Q: The target is the OTU domain of human ubiquitin thioesterase otulin: TSIRRVRGDNYCALRATLFQAMSQAVGLPPWLQDPELMLLPEKLISKYNWIKQWKLGLKFDGKNEDLVDKIKESLTLLRKKWAGLAEMRTAEARQIACDELFTNEAEEYSLYEAVKFLMLNRAIELYNDKEKGKEVPFFSVLLFARDTSNDPGQLLRNHLNQVGHTGGLEQVEMFLLAYAVRHTIQVYRLSKYNTEEFITVYPTDPPKDWPVVTLIAEDDRHYNIPVRV

The starting nanobody is: QVQLVETGGGLVQPGGSLRLSCTASGFSFSFRGMHWVRQAPGKGLEWLSGIMGDSGQKFYADSVKGRFTISRDNAKNTLYLQMNSLQPDDTAVYFCAKSNFGLIFGGFDYWGQGTQVTVSS

A: All structures and binding outcomes here are computed predictions, not measurements.

Q: Numbering each chain sequentially, what does binder Asp54 to Asn do in CDR2?

A: It is predicted to be tolerated, with no advantage, so the starting design remains the parent. Asp54 forms a salt bridge with target Lys192, which neutral Asn only grazes. New contacts elsewhere, with target Glu196 and Glu197, may compensate.

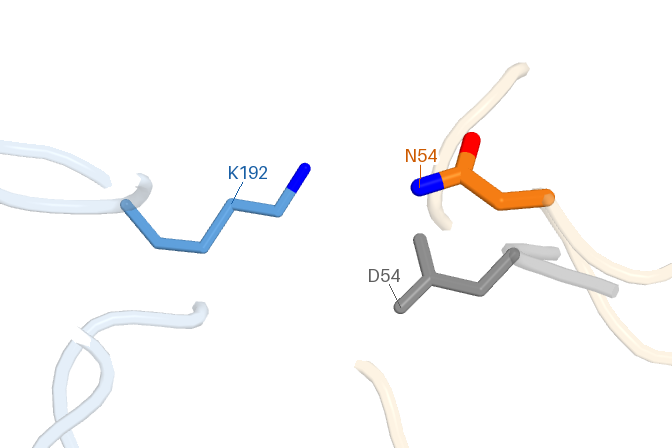
Asp54 to Asn beside target Lys192, with the old side chain gray, the new one orange and target residues blue. In every panel, a dashed line is a polar contact in that particular model; the text follows the consensus of the predictions, so the two can differ.

Q: And Gln57 to Tyr, also in CDR2?

A: Predicted affinity is far lower, and the edit is dropped. Gln57 rests against target Arg146 and hydrogen-bonds to target Glu170. The Tyr variant has no reliable pose, so poor accommodation of the ring is only a guess.

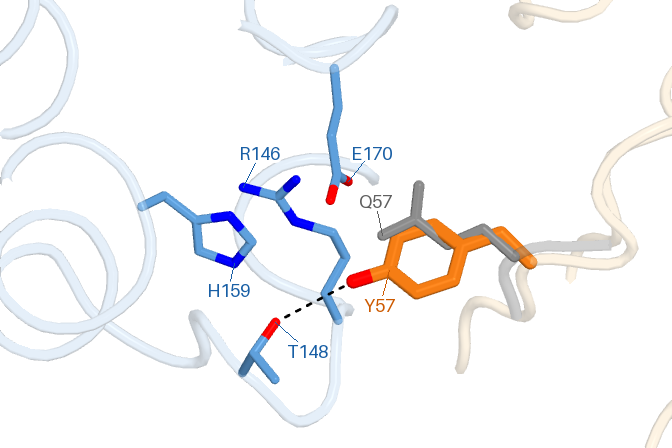
Gln57 to Tyr near target Arg146 and Glu170.

Q: What about Met52 to Glu in the same loop?

A: It is predicted to be slightly advantageous and gives the new parent. Met52 packs against target Gln171, while Glu only brushes it, so the contacts don't explain the gain.

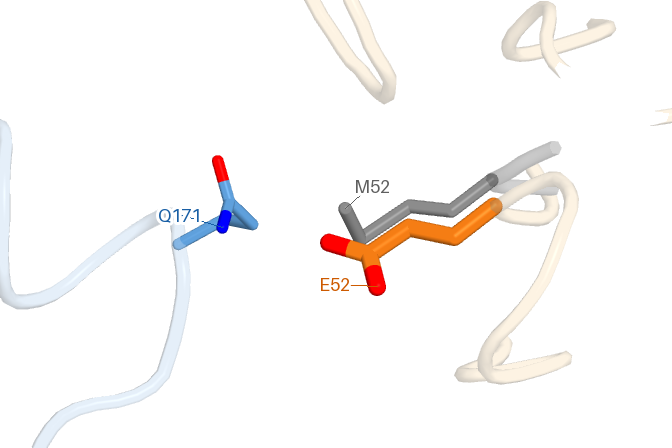
Met52 to Glu beside target Gln171.

Q: The next round pairs Phe31 to Ser in CDR1 with Gln57 to Arg. What happens?

A: Predicted affinity is slightly higher, and both edits are kept. Ser31 replaces ring packing against target Glu197 with a hydrogen bond. Arg57 still lies against target Arg146, despite their shared positive charge, and forms a salt bridge with target Glu170. This round alone cannot divide the credit.

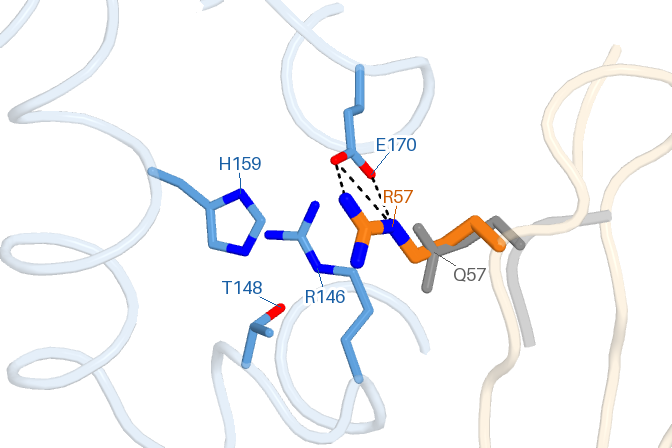
Gln57 to Arg near target Arg146 and Glu170.

Q: What if only one is reversed, Arg57 to Gln?

A: That is predicted to destabilize the complex, so Arg stays. The salt bridge to target Glu170 becomes a hydrogen bond. In this parent, attraction to that carboxylate seems to outweigh repulsion from target Arg146.

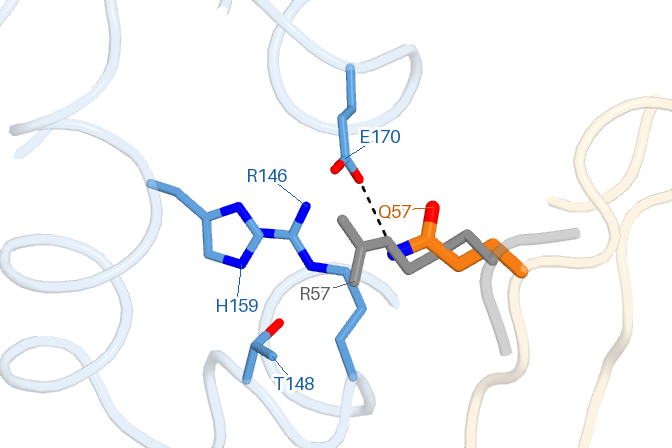
Arg57 to Gln with target Arg146 and Glu170.

Q: How does Leu103 to Phe fare in CDR3?

A: Predicted affinity is about the same, and the parent stands. Both side chains contact target Gln171. The larger ring also reaches target Glu197, without evident benefit.

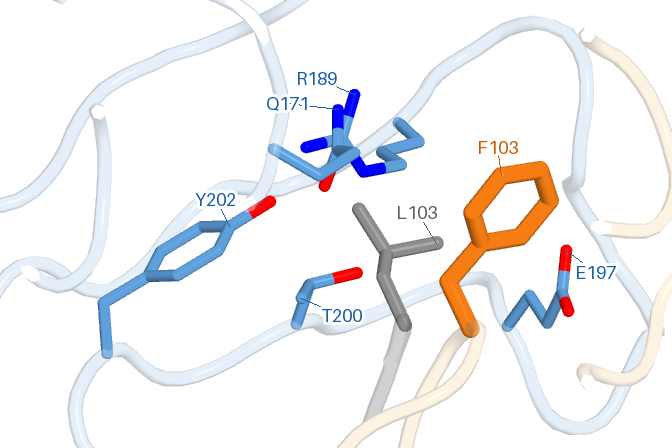
Leu103 to Phe near target Gln171 and Glu197.

Q: And the other reversal, Ser31 to Phe?

A: It is predicted to be damaging, so Ser remains. Phe lies against target Lys192 and Glu197 but gives up Ser's hydrogen bond to the latter. A small hydroxyl group probably suits this charged patch better than a hydrophobic ring.

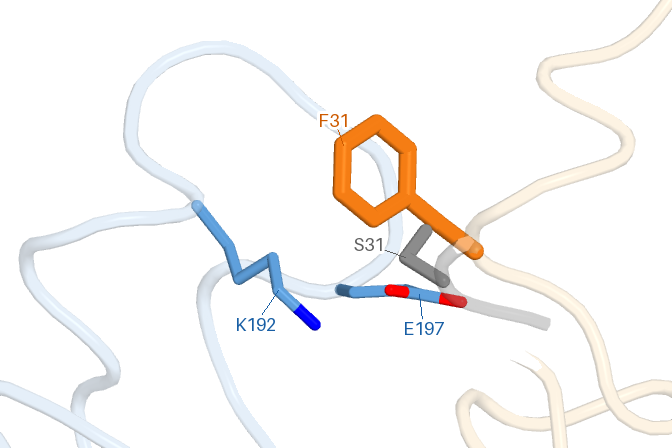
Ser31 to Phe beside target Lys192 and Glu197.

Q: What does Leu103 to Gln do?

A: The edit is predicted to be neutral and isn't kept. Gln contacts target Gln171 just as Leu does, suggesting that hydrophobicity isn't essential here. Elsewhere, binder Lys65 gains a salt bridge to target Asp147, while binder Phe59 loses some packing.

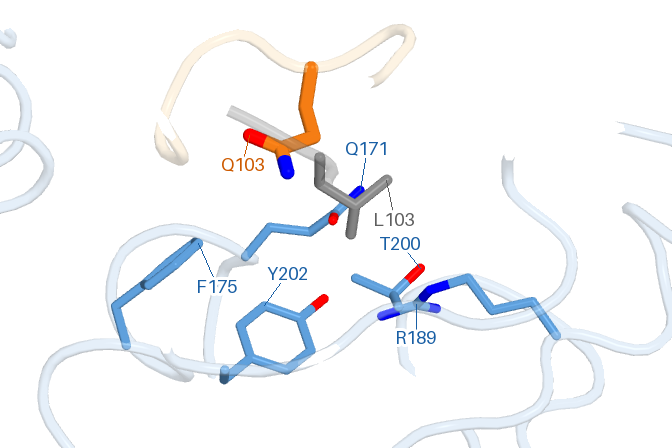
Leu103 to Gln near target Gln171 and Phe175.

Q: How about Arg57 to Ser?

A: Predicted affinity is lower, and the parent keeps Arg. Ser appears too short to span the gap: it scarcely reaches target Glu170, and both the salt bridge and the packing against target Arg146 disappear.

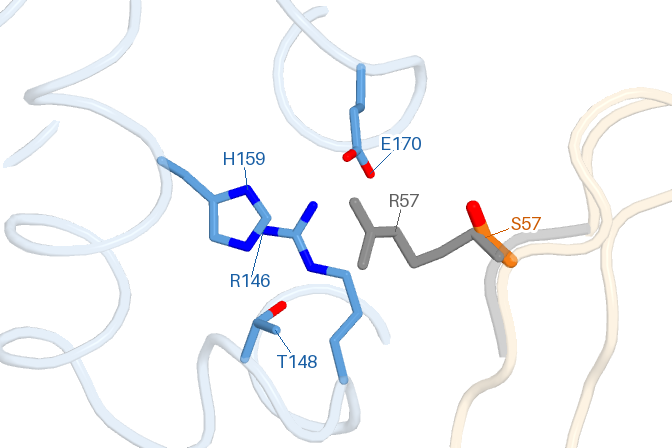
Arg57 to Ser with target Arg146 and Glu170.

Q: What follows from Glu52 to Met, the starting residue?

A: It is predicted to destabilize the complex greatly, so Glu stays. In this parent Glu52 rests against target Gln171, whereas Met finds no lasting contact and the binder shifts. Binder Arg57 also loses its packing against target Arg146. Glu may help position CDR2, and seems to matter more now than when it was introduced.

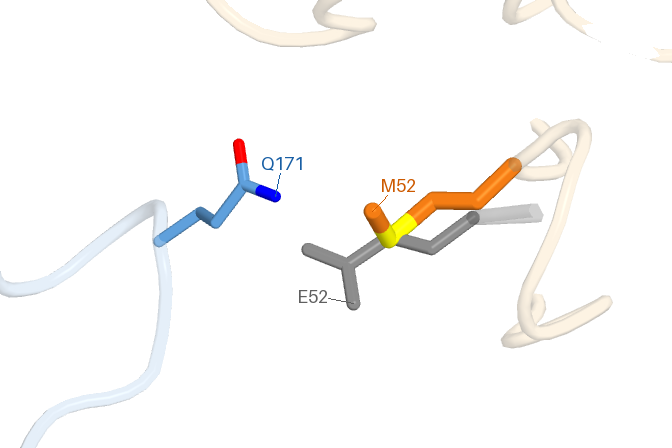
Glu52 to Met beside target Gln171.

Q: Back in CDR3, what about Ile104 to Leu?

A: It is predicted to be tolerated, leaving the parent unchanged. The side chain moves from target Leu142 to target Gln171, Val172 and Phe175, apparently trading one packing arrangement for a comparable one.

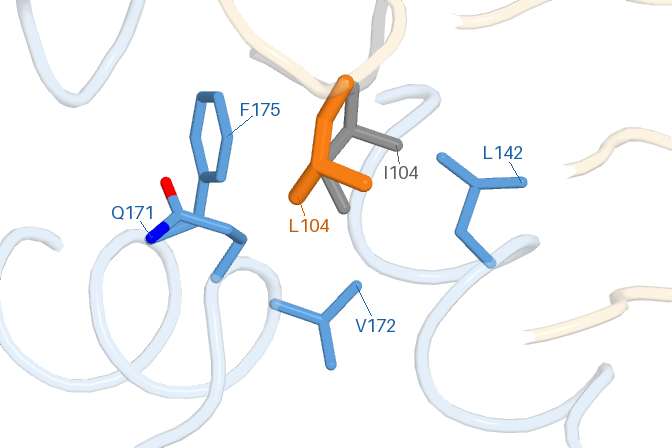
Ile104 to Leu among target Leu142, Gln171, Val172 and Phe175.

Q: And Phe101 to Gly in that loop?

A: This edit is predicted to stabilize the complex and is carried forward. Phe101 lies against target Glu197 and Thr200, while Gly has no persistent contact, so contacts alone don't explain the result. Removing a ring from polar surroundings may help, or glycine's flexibility may let the loop settle.

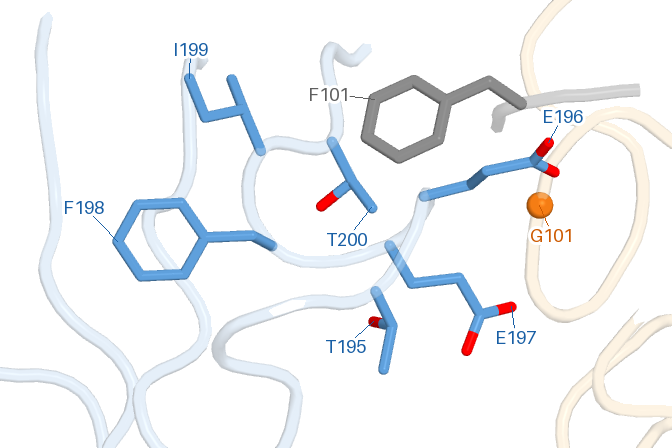
Phe101 to Gly near target Glu196, Glu197 and Thr200.

Q: On that parent, what does Glu52 to Thr do?

A: Predicted affinity is lower, so Glu is retained. Its light touch on target Gln171 vanishes. So do binder Asp54's salt bridge to target Lys192 and the backbone hydrogen bond between binder Tyr60 and target Ala145. Again, position 52 may act through its neighbours.

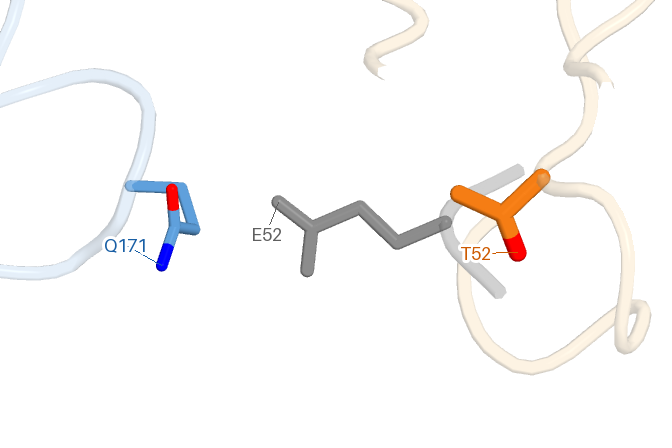
Glu52 to Thr beside target Gln171.

Q: What about two CDR3 edits together, Ile104 to Met and Phe108 to Leu?

A: The pair is predicted to be damaging and is discarded. Ile104 packs against target Leu142, but Met only skims that residue and target Phe138. Leu108 keeps the contact with target Phe138, though without an aromatic ring. The hydrophobic fit may loosen, and several polar links are lost elsewhere, but neither edit can be blamed alone.

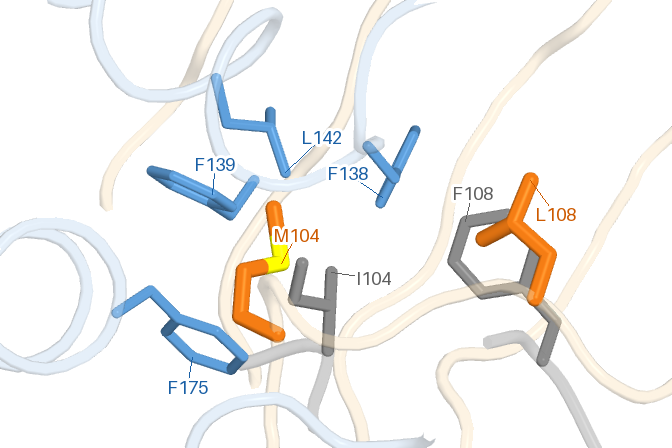
Ile104 to Met and Phe108 to Leu near target Phe138 and Leu142.

Q: How does Gly106 to His, also in CDR3, turn out?

A: It is predicted to destabilize the complex, and Gly stays. His packs against target Thr204, which Gly hardly meets. However, binder Phe105 loses target Phe175, and binder Asp54 loses its salt bridge. The added bulk may displace other parts of the interface.

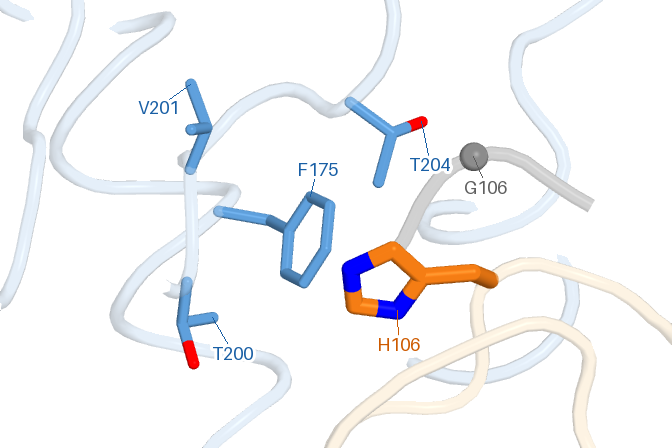
Gly106 to His near target Phe175 and Thr204.

Q: What does Arg57 to Ser do now that the parent carries Gly101?

A: This time it is predicted to be tolerated, though it isn't adopted. Ser again gives up the contacts with target Arg146 and Glu170. Meanwhile, binder Leu103 gains target Phe175 and Tyr202, and binder Phe105 makes a backbone hydrogen bond with target Phe139. The altered CDR3 may compensate, making Arg57's value depend on its background.

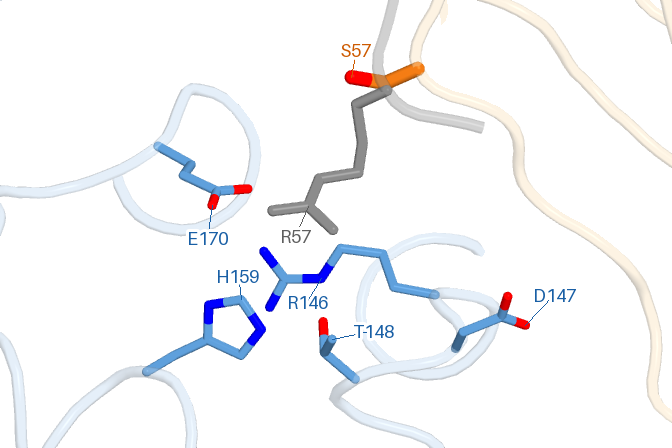
Arg57 to Ser near target Arg146, Asp147 and Glu170.

Q: And Phe59 to Leu in CDR2?

A: Lower affinity is predicted, so Phe is kept. Both residues contact target Leu142, Ala145 and Arg146, but with Leu the binder loses Tyr60's backbone hydrogen bond and Asp54's salt bridge. The broader ring plausibly seats this region better.

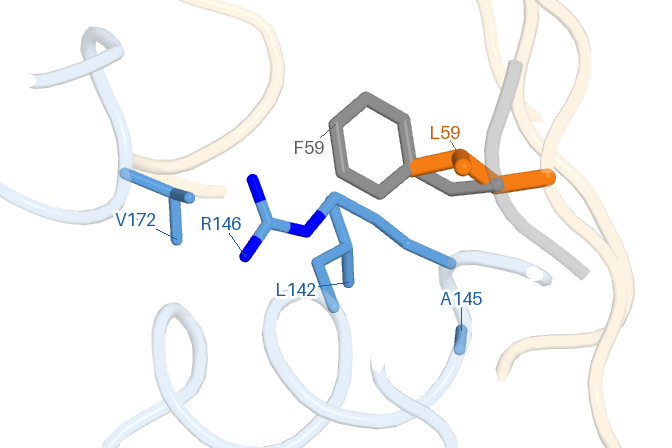
Phe59 to Leu among target Leu142, Ala145 and Arg146.

Q: What happens when Arg32 to His in CDR1 accompanies Gly106 to His?

A: Predicted affinity is essentially unchanged, as is the parent. Arg32's salt bridges to target Glu196 and Glu197 give way to a hydrogen bond with Glu196. His106 packs against and hydrogen-bonds to target Thr204, and binder Asp62 gains a salt bridge to target Lys130. Since His106 alone is predicted to be damaging, His32 seems to offset its cost.

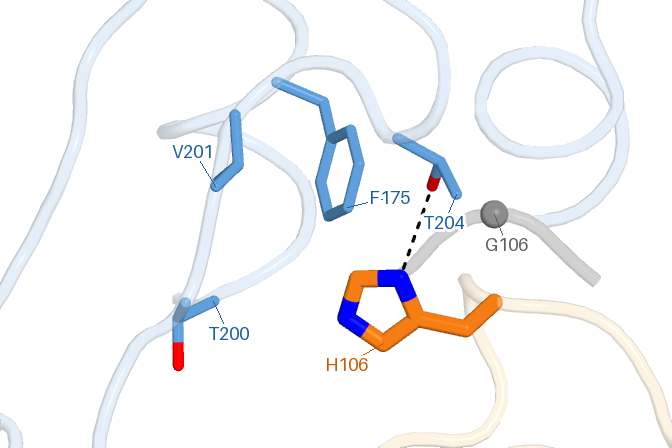
Gly106 to His with target Phe175 and Thr204.

Q: And Arg32 to His with Asp54 to Gln?

A: Predicted affinity is probably lower, and neither edit is kept. His32 again hydrogen-bonds to target Glu196 in place of the salt bridges. Gln54 only grazes target Lys192 and Asp220, losing the attraction to the first along with the repulsion from the second. Giving up charge pairs at both positions may be too costly, but their effects aren't separated.

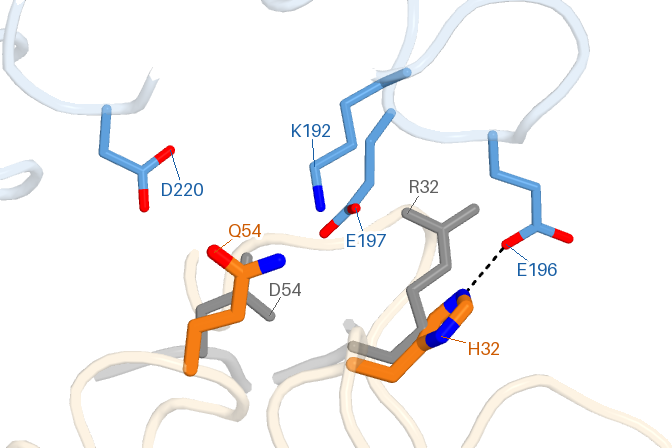
Arg32 to His and Asp54 to Gln near target Lys192, Glu196, Glu197 and Asp220.

Q: Which design ranks best overall?

A: It combines Phe31 to Ser, Met52 to Glu, Gln57 to Arg and Phe101 to Gly: QVQLVETGGGLVQPGGSLRLSCTASGFSFSSRGMHWVRQAPGKGLEWLSGIEGDSGRKFYADSVKGRFTISRDNAKNTLYLQMNSLQPDDTAVYFCAKSNGGLIFGGFDYWGQGTQVTVSS

Its predicted affinity is far higher than that of the starting design, and its interface is modelled with moderate confidence.

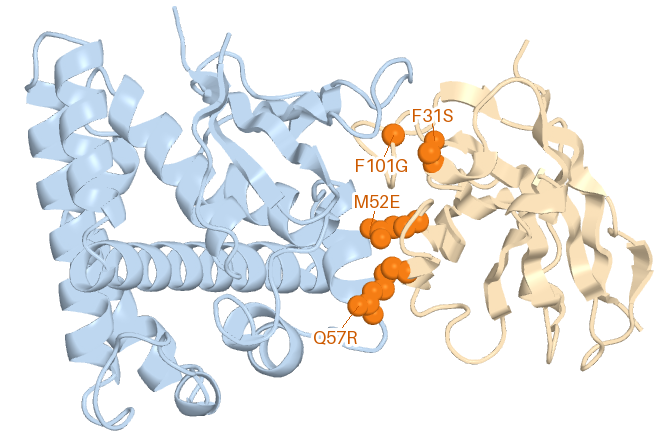
The whole final complex, with the target pale blue, the binder pale orange and side chains that differ from the start as orange spheres.

Q: What does this target want from a binder?

A: The predictions favor hydrophobic packing supported by complementary charges. Binder Trp47 in the framework, Phe59, Ile104 and Phe108 cover the helical patch of target Phe138, Val141, Leu142 and Ala145, while binder Phe105 meets target Gln171 and Phe175. The framework adds hydrogen bonds from Tyr60 to target Ala145 and from Lys65 to target Asn150.

Among the charges, binder Arg32 pairs with target Glu196 and Glu197, binder Lys98 with target Glu196, binder Asp54 with target Lys192, and binder Arg57 with target Glu170. Some of these pairs are dispensable in particular backgrounds. The predictions also favor small, polar Ser at binder position 31, Gly at 101, and Glu at 52 despite its sparse contacts. Position 103 accepts Leu, Phe or Gln, and 104 accepts Ile or Leu.

In the binder, they argue against Phe at 31 or 101, Tyr at 57, Met or Thr at 52, Leu at 59, His106 on its own, Met104 combined with Leu108, and probably His32 combined with Gln54.